# Minibinder substitutions against SCO2-like protein RC0042

The target is SCO2-like protein RC0042 from Rickettsia conorii.

Target sequence: MRNNKNQMYIIKIFIALAMITGIIFLCLLYSSLTPSKLKIGVKTSNMDDSPKIKFTLIDQEGKKFDSTHLQGHLSLIYFGTTYSLYDNQTLKRVEDIIKILKKENILVQVVFITLDSEHDTSEVLKKYLEKIDDNFIGLTGRVEDIEQLADQFKVFFYTSKIFDVKTNKYELQHSNFVYLISSQGKFLKHYYLGLPKNG

Starting binder sequence: SEAKRARLEEVFRQIAALELRLGAQQDSFIGALVRAYRGDLEGLHPVKFSPADEARYQALRAEFHQLKRELAAQ

In silico complex, binder last:
């Protein structure tokens, strides 16, 4: 009769499953109690290849702001202009998100960098950002410094031939990413927040 | 010239299309902010193009910068 052999197989399977479950639980517990070497001691090529961010610009208060000011803060960097409807909507969307995170004690520094420093002076940036969030940092500077920083972030921009009668300016087209920067001042990832709904 | 401006705009559109495809594969933005704030940087690294898309992107980037320089000199 095969009844006892089948019971032995069922018992062995149950013991194996319990051992596997126990091992998984111990691995999870070990991960939560100790710093993972996979998180600390194993580098991915992507993390080591992150560009070093170096710049010196002028904030909306007329003060020097350089890349060392990113250290100690989780930062979002966004490139745009004060007269773009799209950029304004993007910054308002960012403000909504960071306001929710602030209620959870998650603090994010937002840095808006103009692509049109001749129009967007410190005084223009200050008035602009006060209407969105007066804790946002606005950066302007020399045209060549803006060009060099945009190139470090691979931000493409040009002034199109499309005239916007509401702003009395030709539209500046640009890459529309928000850049996530670690508290060590390293570029982590970029995000596109302005994806159109269904088309 | 108008031809150069039209080409610059086309190159920009092609770059933007590649970048949009890359962006469509992104993880949660809010989730990334929470994890980065807490010091959990695992999986928070630049998303890379495929080798074919990377080659195309670099060619387009070089052409964009060349056209921009040429138009600025006019």

All structures and outcomes are computed rather than measured, with changes in binding judged by how a structure prediction model scores each variant's interface.

## The three helices against target F156 and Y191

Design 1 introduces I15M and S28T into the starting binder, and predicted binding is far weaker. In helix 1, M15 rests on target F156 as I15 does, while position 28 in helix 2 only grazes target Y191 either way. Binder R61 loses target F156 and binder K68 loses its salt bridge to target E147, but the substituted sites offer no clear explanation.

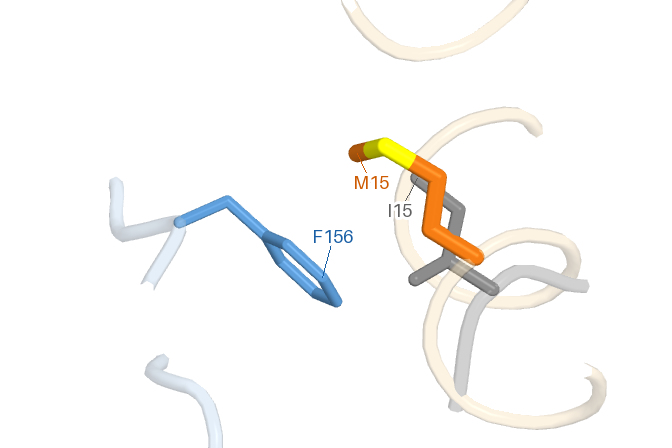
I15M beside target F156, with the old side chain gray, the new one orange and the target residue blue. These views use one predicted model apiece and draw its polar contacts as dashes; a bond that most other predictions lack is treated as absent in the text.

Design 2, with F29V and E42N, scores about level with the start. In helix 2, valine keeps target Y191 and L193 but no longer reaches L76, I97 or V178. Loop residue 42 gives up a marginal contact with target K39. A new salt bridge from binder E2 to target K161 may help offset the lost hydrophobic packing.

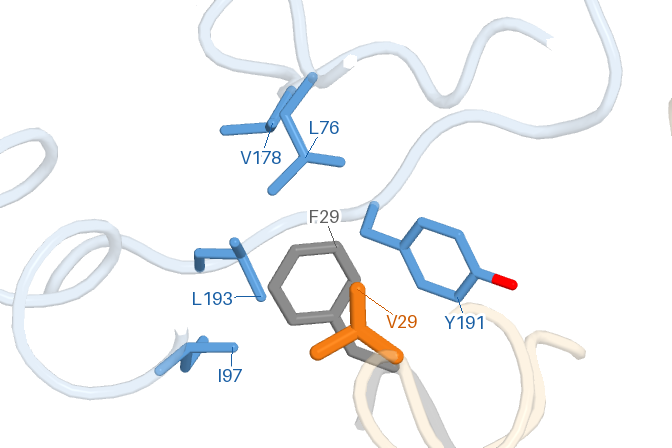
F29V among target L76, I97, V178, Y191 and L193.

Design 3 pairs E9I with R61V and is probably inferior by the score. Position 9 in helix 1 still lies against target Y158. In helix 3, V61 keeps target F156 but cannot replace arginine's salt bridge to target D151, a plausible cost.

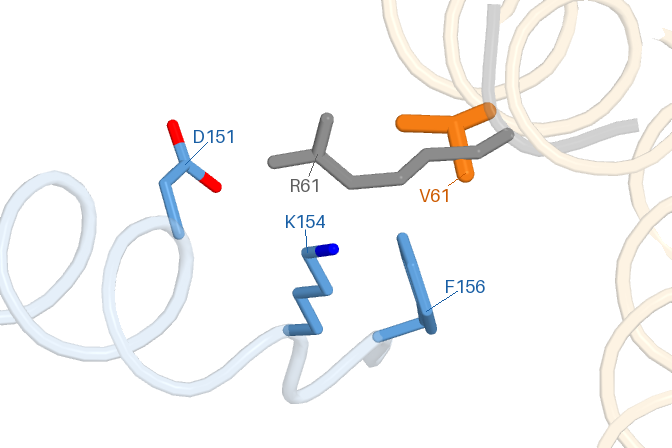
R61V near target D151, K154 and F156.

Design 4 carries F12V and D27T, and its predicted binding is much weaker. In helix 1, F12 fits among target F156, Y158, Q173 and H174, and the smaller valine loses H174. In helix 2, T27 lacks the aspartate's salt bridge to target K189 and hydrogen bond to target Y191. Either substitution could be responsible.

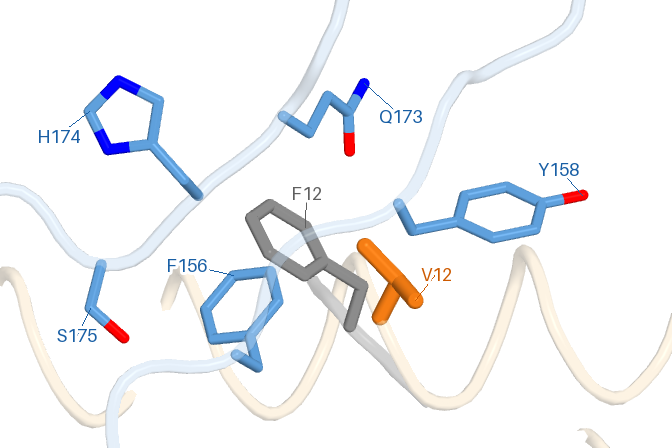
F12V with target F156, Y158, Q173, H174 and S175.

With V34I and Y57F, design 5 leaves predicted binding essentially unchanged. The longer I34 in helix 2 reaches target L28 and L101 as well as I106. In helix 3, F57 keeps target F156 and adds K154. The extra packing brings no net benefit, so the start remains the working design.

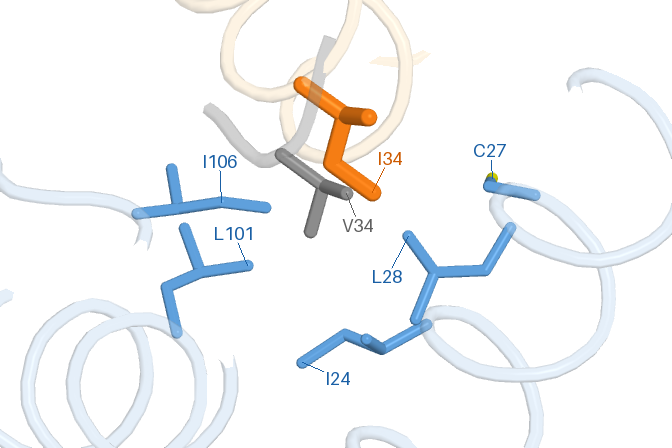
V34I among target I24, C27, L28, L101 and I106.

## Helix 1 along target F156 to K161

Design 6 combines F12H and H45Y and is far inferior by the score. Of phenylalanine's target partners, H12 retains only Y158, suggesting that a smaller, more polar ring suits this aromatic patch poorly. The binder's loop also changes: H45 skims target L188 and K189, whereas Y45 lies on target G41 and V42.

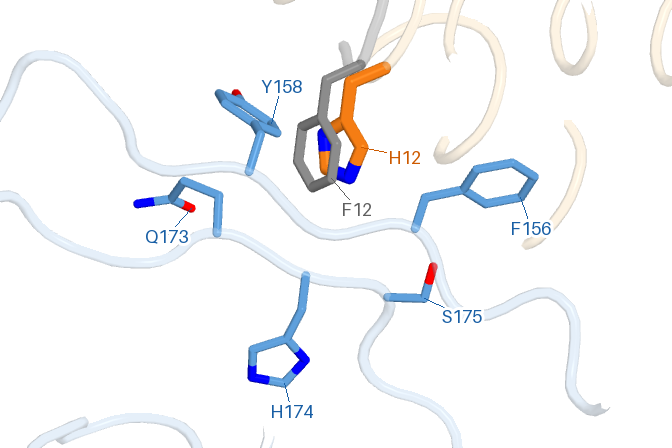
F12H with target F156, Y158, Q173, H174 and S175.

In design 7, F12W and Y37I give far weaker predicted binding. W12 keeps phenylalanine's contacts and adds target S175, although nearby binder E9 loses target Y158. In helix 2, I37 holds target L74 and I106 but loses L107 and tyrosine's hydrogen bond to the target N105 backbone. Tryptophan's bulk, the missing tyrosine or both may be the cause.

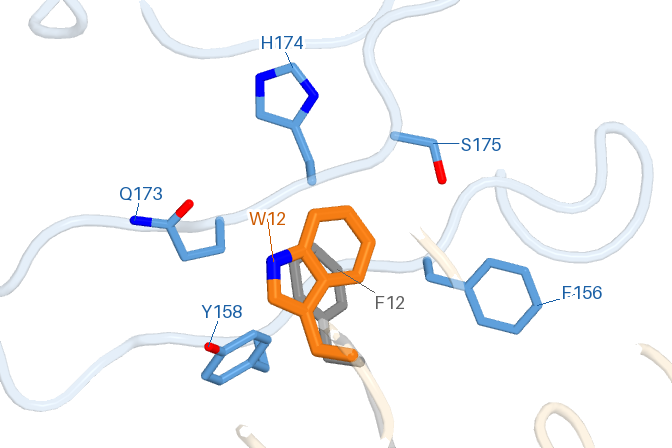
F12W with target F156, Y158, Q173, H174 and S175.

Design 8 combines R5Q and Y57F and is slightly superior by the score. In helix 1, R5 has no stable partner, whereas Q5 donates or accepts a hydrogen bond at the target T159 backbone and leans on target K161. F57 again adds target K154 to F156. Either gain could contribute, and both substitutions enter the working design.

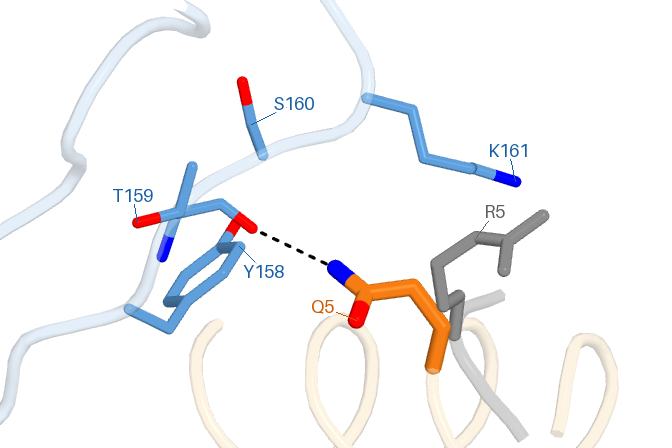
R5Q beside target Y158, T159, S160 and K161.

## Around target F177 and the K189 to Y191 strand

Design 9 adds E19Q and L33I, with no appreciable change in score. In helix 1, E19 contacts only target F177, while Q19 also meets target F156 and hydrogen-bonds to the K154 backbone. In helix 2, I33 keeps target L76 and L101 but loses V108. The effects may cancel, and neither substitution is kept.

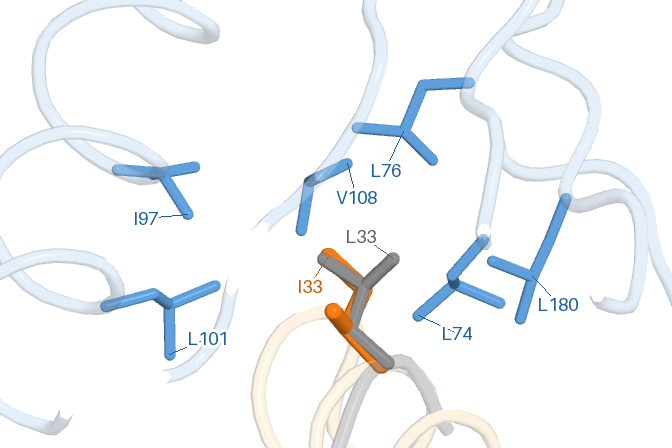
L33I among target L74, L76, I97, L101, V108 and L180.

Design 10 adds A32L and H45I, and predicted binding is much weaker. In helix 2, L32 extends alanine's contact with target Y191 to L180, and the backbone of loop residue 45 gains a hydrogen bond to target K189. However, binder D27 loses its bonds to target K189 and Y191, and binder F29 loses target L193. The larger leucine may shift how helix 2 sits.

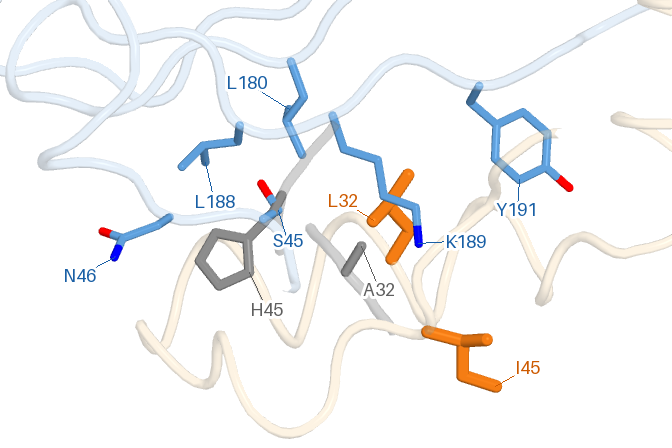
A32L and H45I with target S45, N46, L180, L188, K189 and Y191.

Design 11 pairs E19Q with A52E, and predicted binding is stronger. Q19 keeps target F177 and again bonds to the target K154 backbone, while its own backbone bonds to target H190. The backbones of binder G23 and A24 also bond to H190, perhaps outweighing the lost salt bridge from binder D27 to target K189. Position 52 in helix 3 has no lasting contact before or after, so the contacts point to Q19 without isolating it. This becomes the working design.

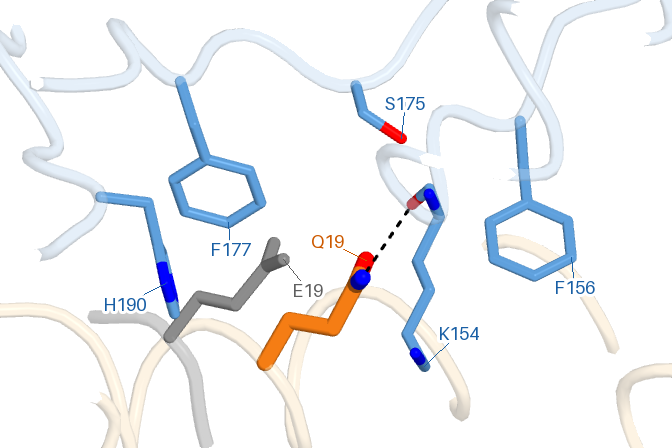
E19Q near target K154, F156, S175, F177 and H190.

With G23A and V47P, both in loops, design 12 is slightly superior by the score. A23 keeps the backbone bond to target H190 and adds packing against target F177. Position 47 trades a glancing contact with target K189 for one with H190. Alanine and proline both restrict backbone motion relative to the residues they replace, which may steady the loops. Both carry forward.

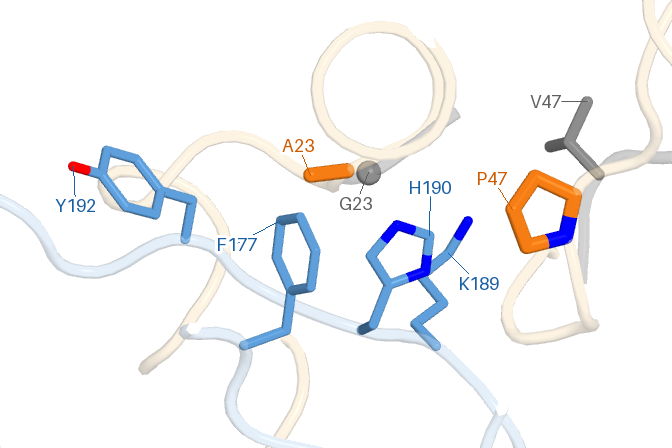
G23A and V47P with target F177, K189, H190 and Y192.

Design 13 makes the substitutions Q19E and H45G and is inferior to the working design by the score. E19 keeps target F177 but loses F156 and the bonds to K154 and H190. Binder A23 also loses target F177 and H190, although binder D27 regains its salt bridge. G45, like histidine, only brushes target L188 and K189, so any cost there may come from a looser loop.

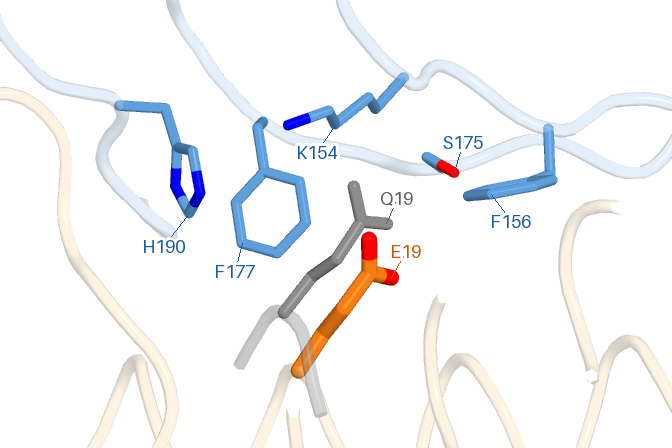
Q19E near target K154, F156, S175, F177 and H190.

## Helices 1 and 2 against target H174, F177 and L101

Design 14, carrying F12Y and L33I, probably has weaker predicted binding. Y12 keeps phenylalanine's partners, adds target Q173 and hydrogen-bonds to the target H174 backbone. I33 again loses target V108, and binder Q19 and A23 lose their backbone bonds to target H190. These losses may outweigh the new bond.

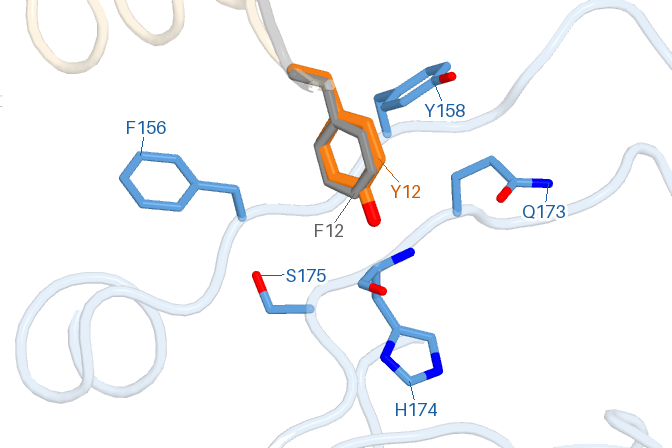
F12Y with target F156, Y158, Q173, H174 and S175.

Design 15 restores two starting residues through Q5R and Q19E, and the score holds about steady. R5 now makes glutamine's contacts with target T159 and K161, despite bringing positive charge near that lysine. Binder E19 and A23 shed the same contacts as in design 13, so those losses alone seem insufficient to explain that earlier decline. The working design stays.

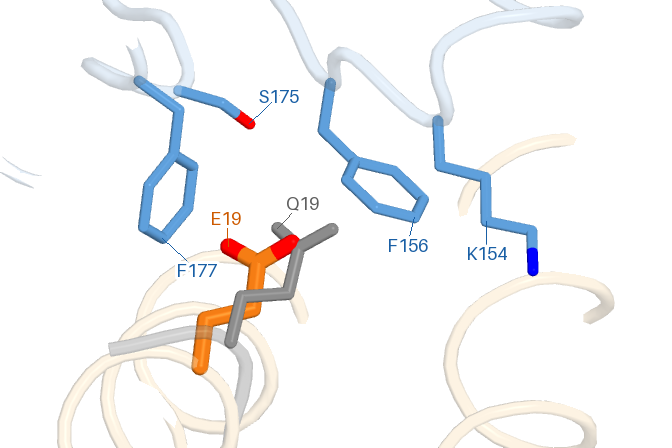
Q19E near target K154, F156, S175 and F177, with the old binder laid onto the new pose.

In design 16, F12Y and V34I leave predicted binding about the same. Y12 adds target Q173 and bonds to the backbones of target H174 and S175, while I34 again adds target L28 and L101. Tyrosine appears tolerated here, but the added contacts yield no net gain, and neither substitution is kept.

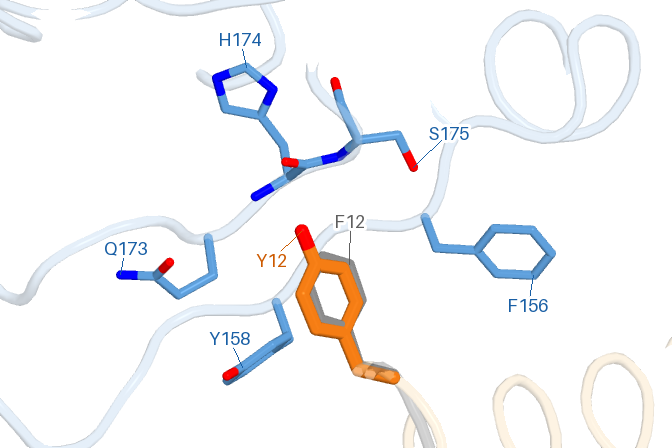
F12Y with target F156, Y158, Q173, H174 and S175, the old binder overlaid on the new pose.

Design 17 joins Q19E to I30L and is on a par with the working design by the score. In helix 2, position 30 moves from target I97 to L101 and G199. E19 again keeps only target F177, while binder Q26 gains hydrogen bonds to target Y192 and K197 that may compensate.

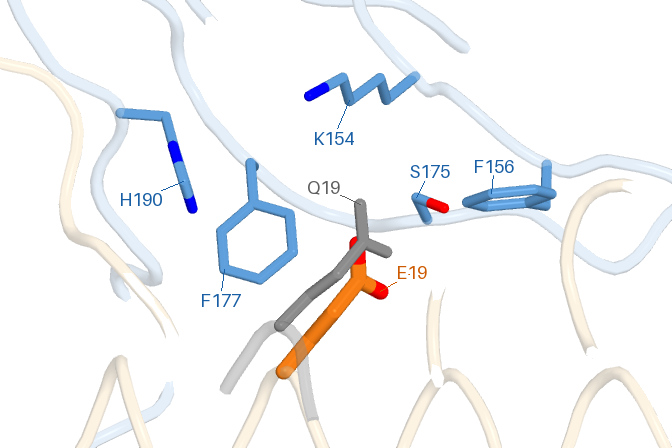
Q19E beside target K154, F156, S175, F177 and H190.

## The whole interface

The best overall is design 12, carrying R5Q, E19Q, G23A, V47P, A52E and Y57F. Its predicted binding is far stronger than the start's, and its interface is modelled with confidence.

Final binder sequence: SEAKQARLEEVFRQIAALQLRLAAQQDSFIGALVRAYRGDLEGLHPPKFSPEDEARFQALRAEFHQLKRELAAQ

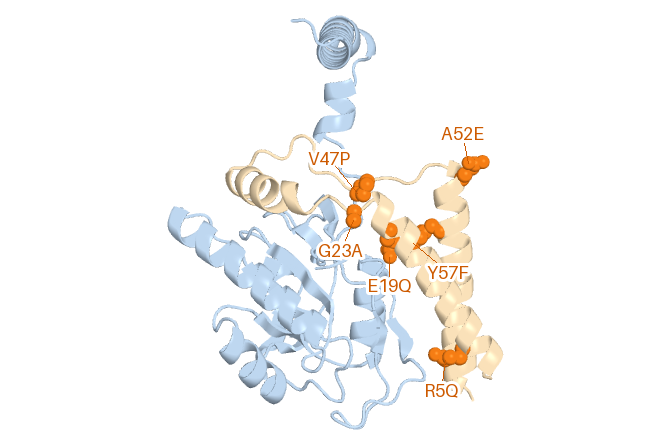
The final complex, with the target pale blue, the binder pale orange and side chains that differ from the start as orange spheres.

The predictions favor a binder that covers two hydrophobic patches. Binder L8, F12, I15, F57 and F64 cover target F156 and Y158, with phenylalanine, or possibly tyrosine, suiting position 12. Binder F29, I30, L33, V34 and Y37 cover the region around target L76, I97, L101 and I106. Positions 29, 30 and 34 each tolerate another hydrophobic side chain in the pairings tried.

Around these patches, the favored design bonds to the target backbone through Q5, Q19, Y37 and K68, and pairs positively charged R61 with target D151. Small residues at binder positions 23 and 24 lie against the target strand and bond through their backbones to H190. Glutamine at 5 and 19 accompanies gains, though neither appears essential.

The predictions argue against valine, histidine or tryptophan at binder position 12, against replacing H45, and against the designs containing I15M, S28T, D27T, A32L, Y37I and probably R61V. Each comes paired with another substitution, so individual blame is uncertain. Extra contacts alone do not ensure stronger predicted binding, especially when others are lost elsewhere on the interface.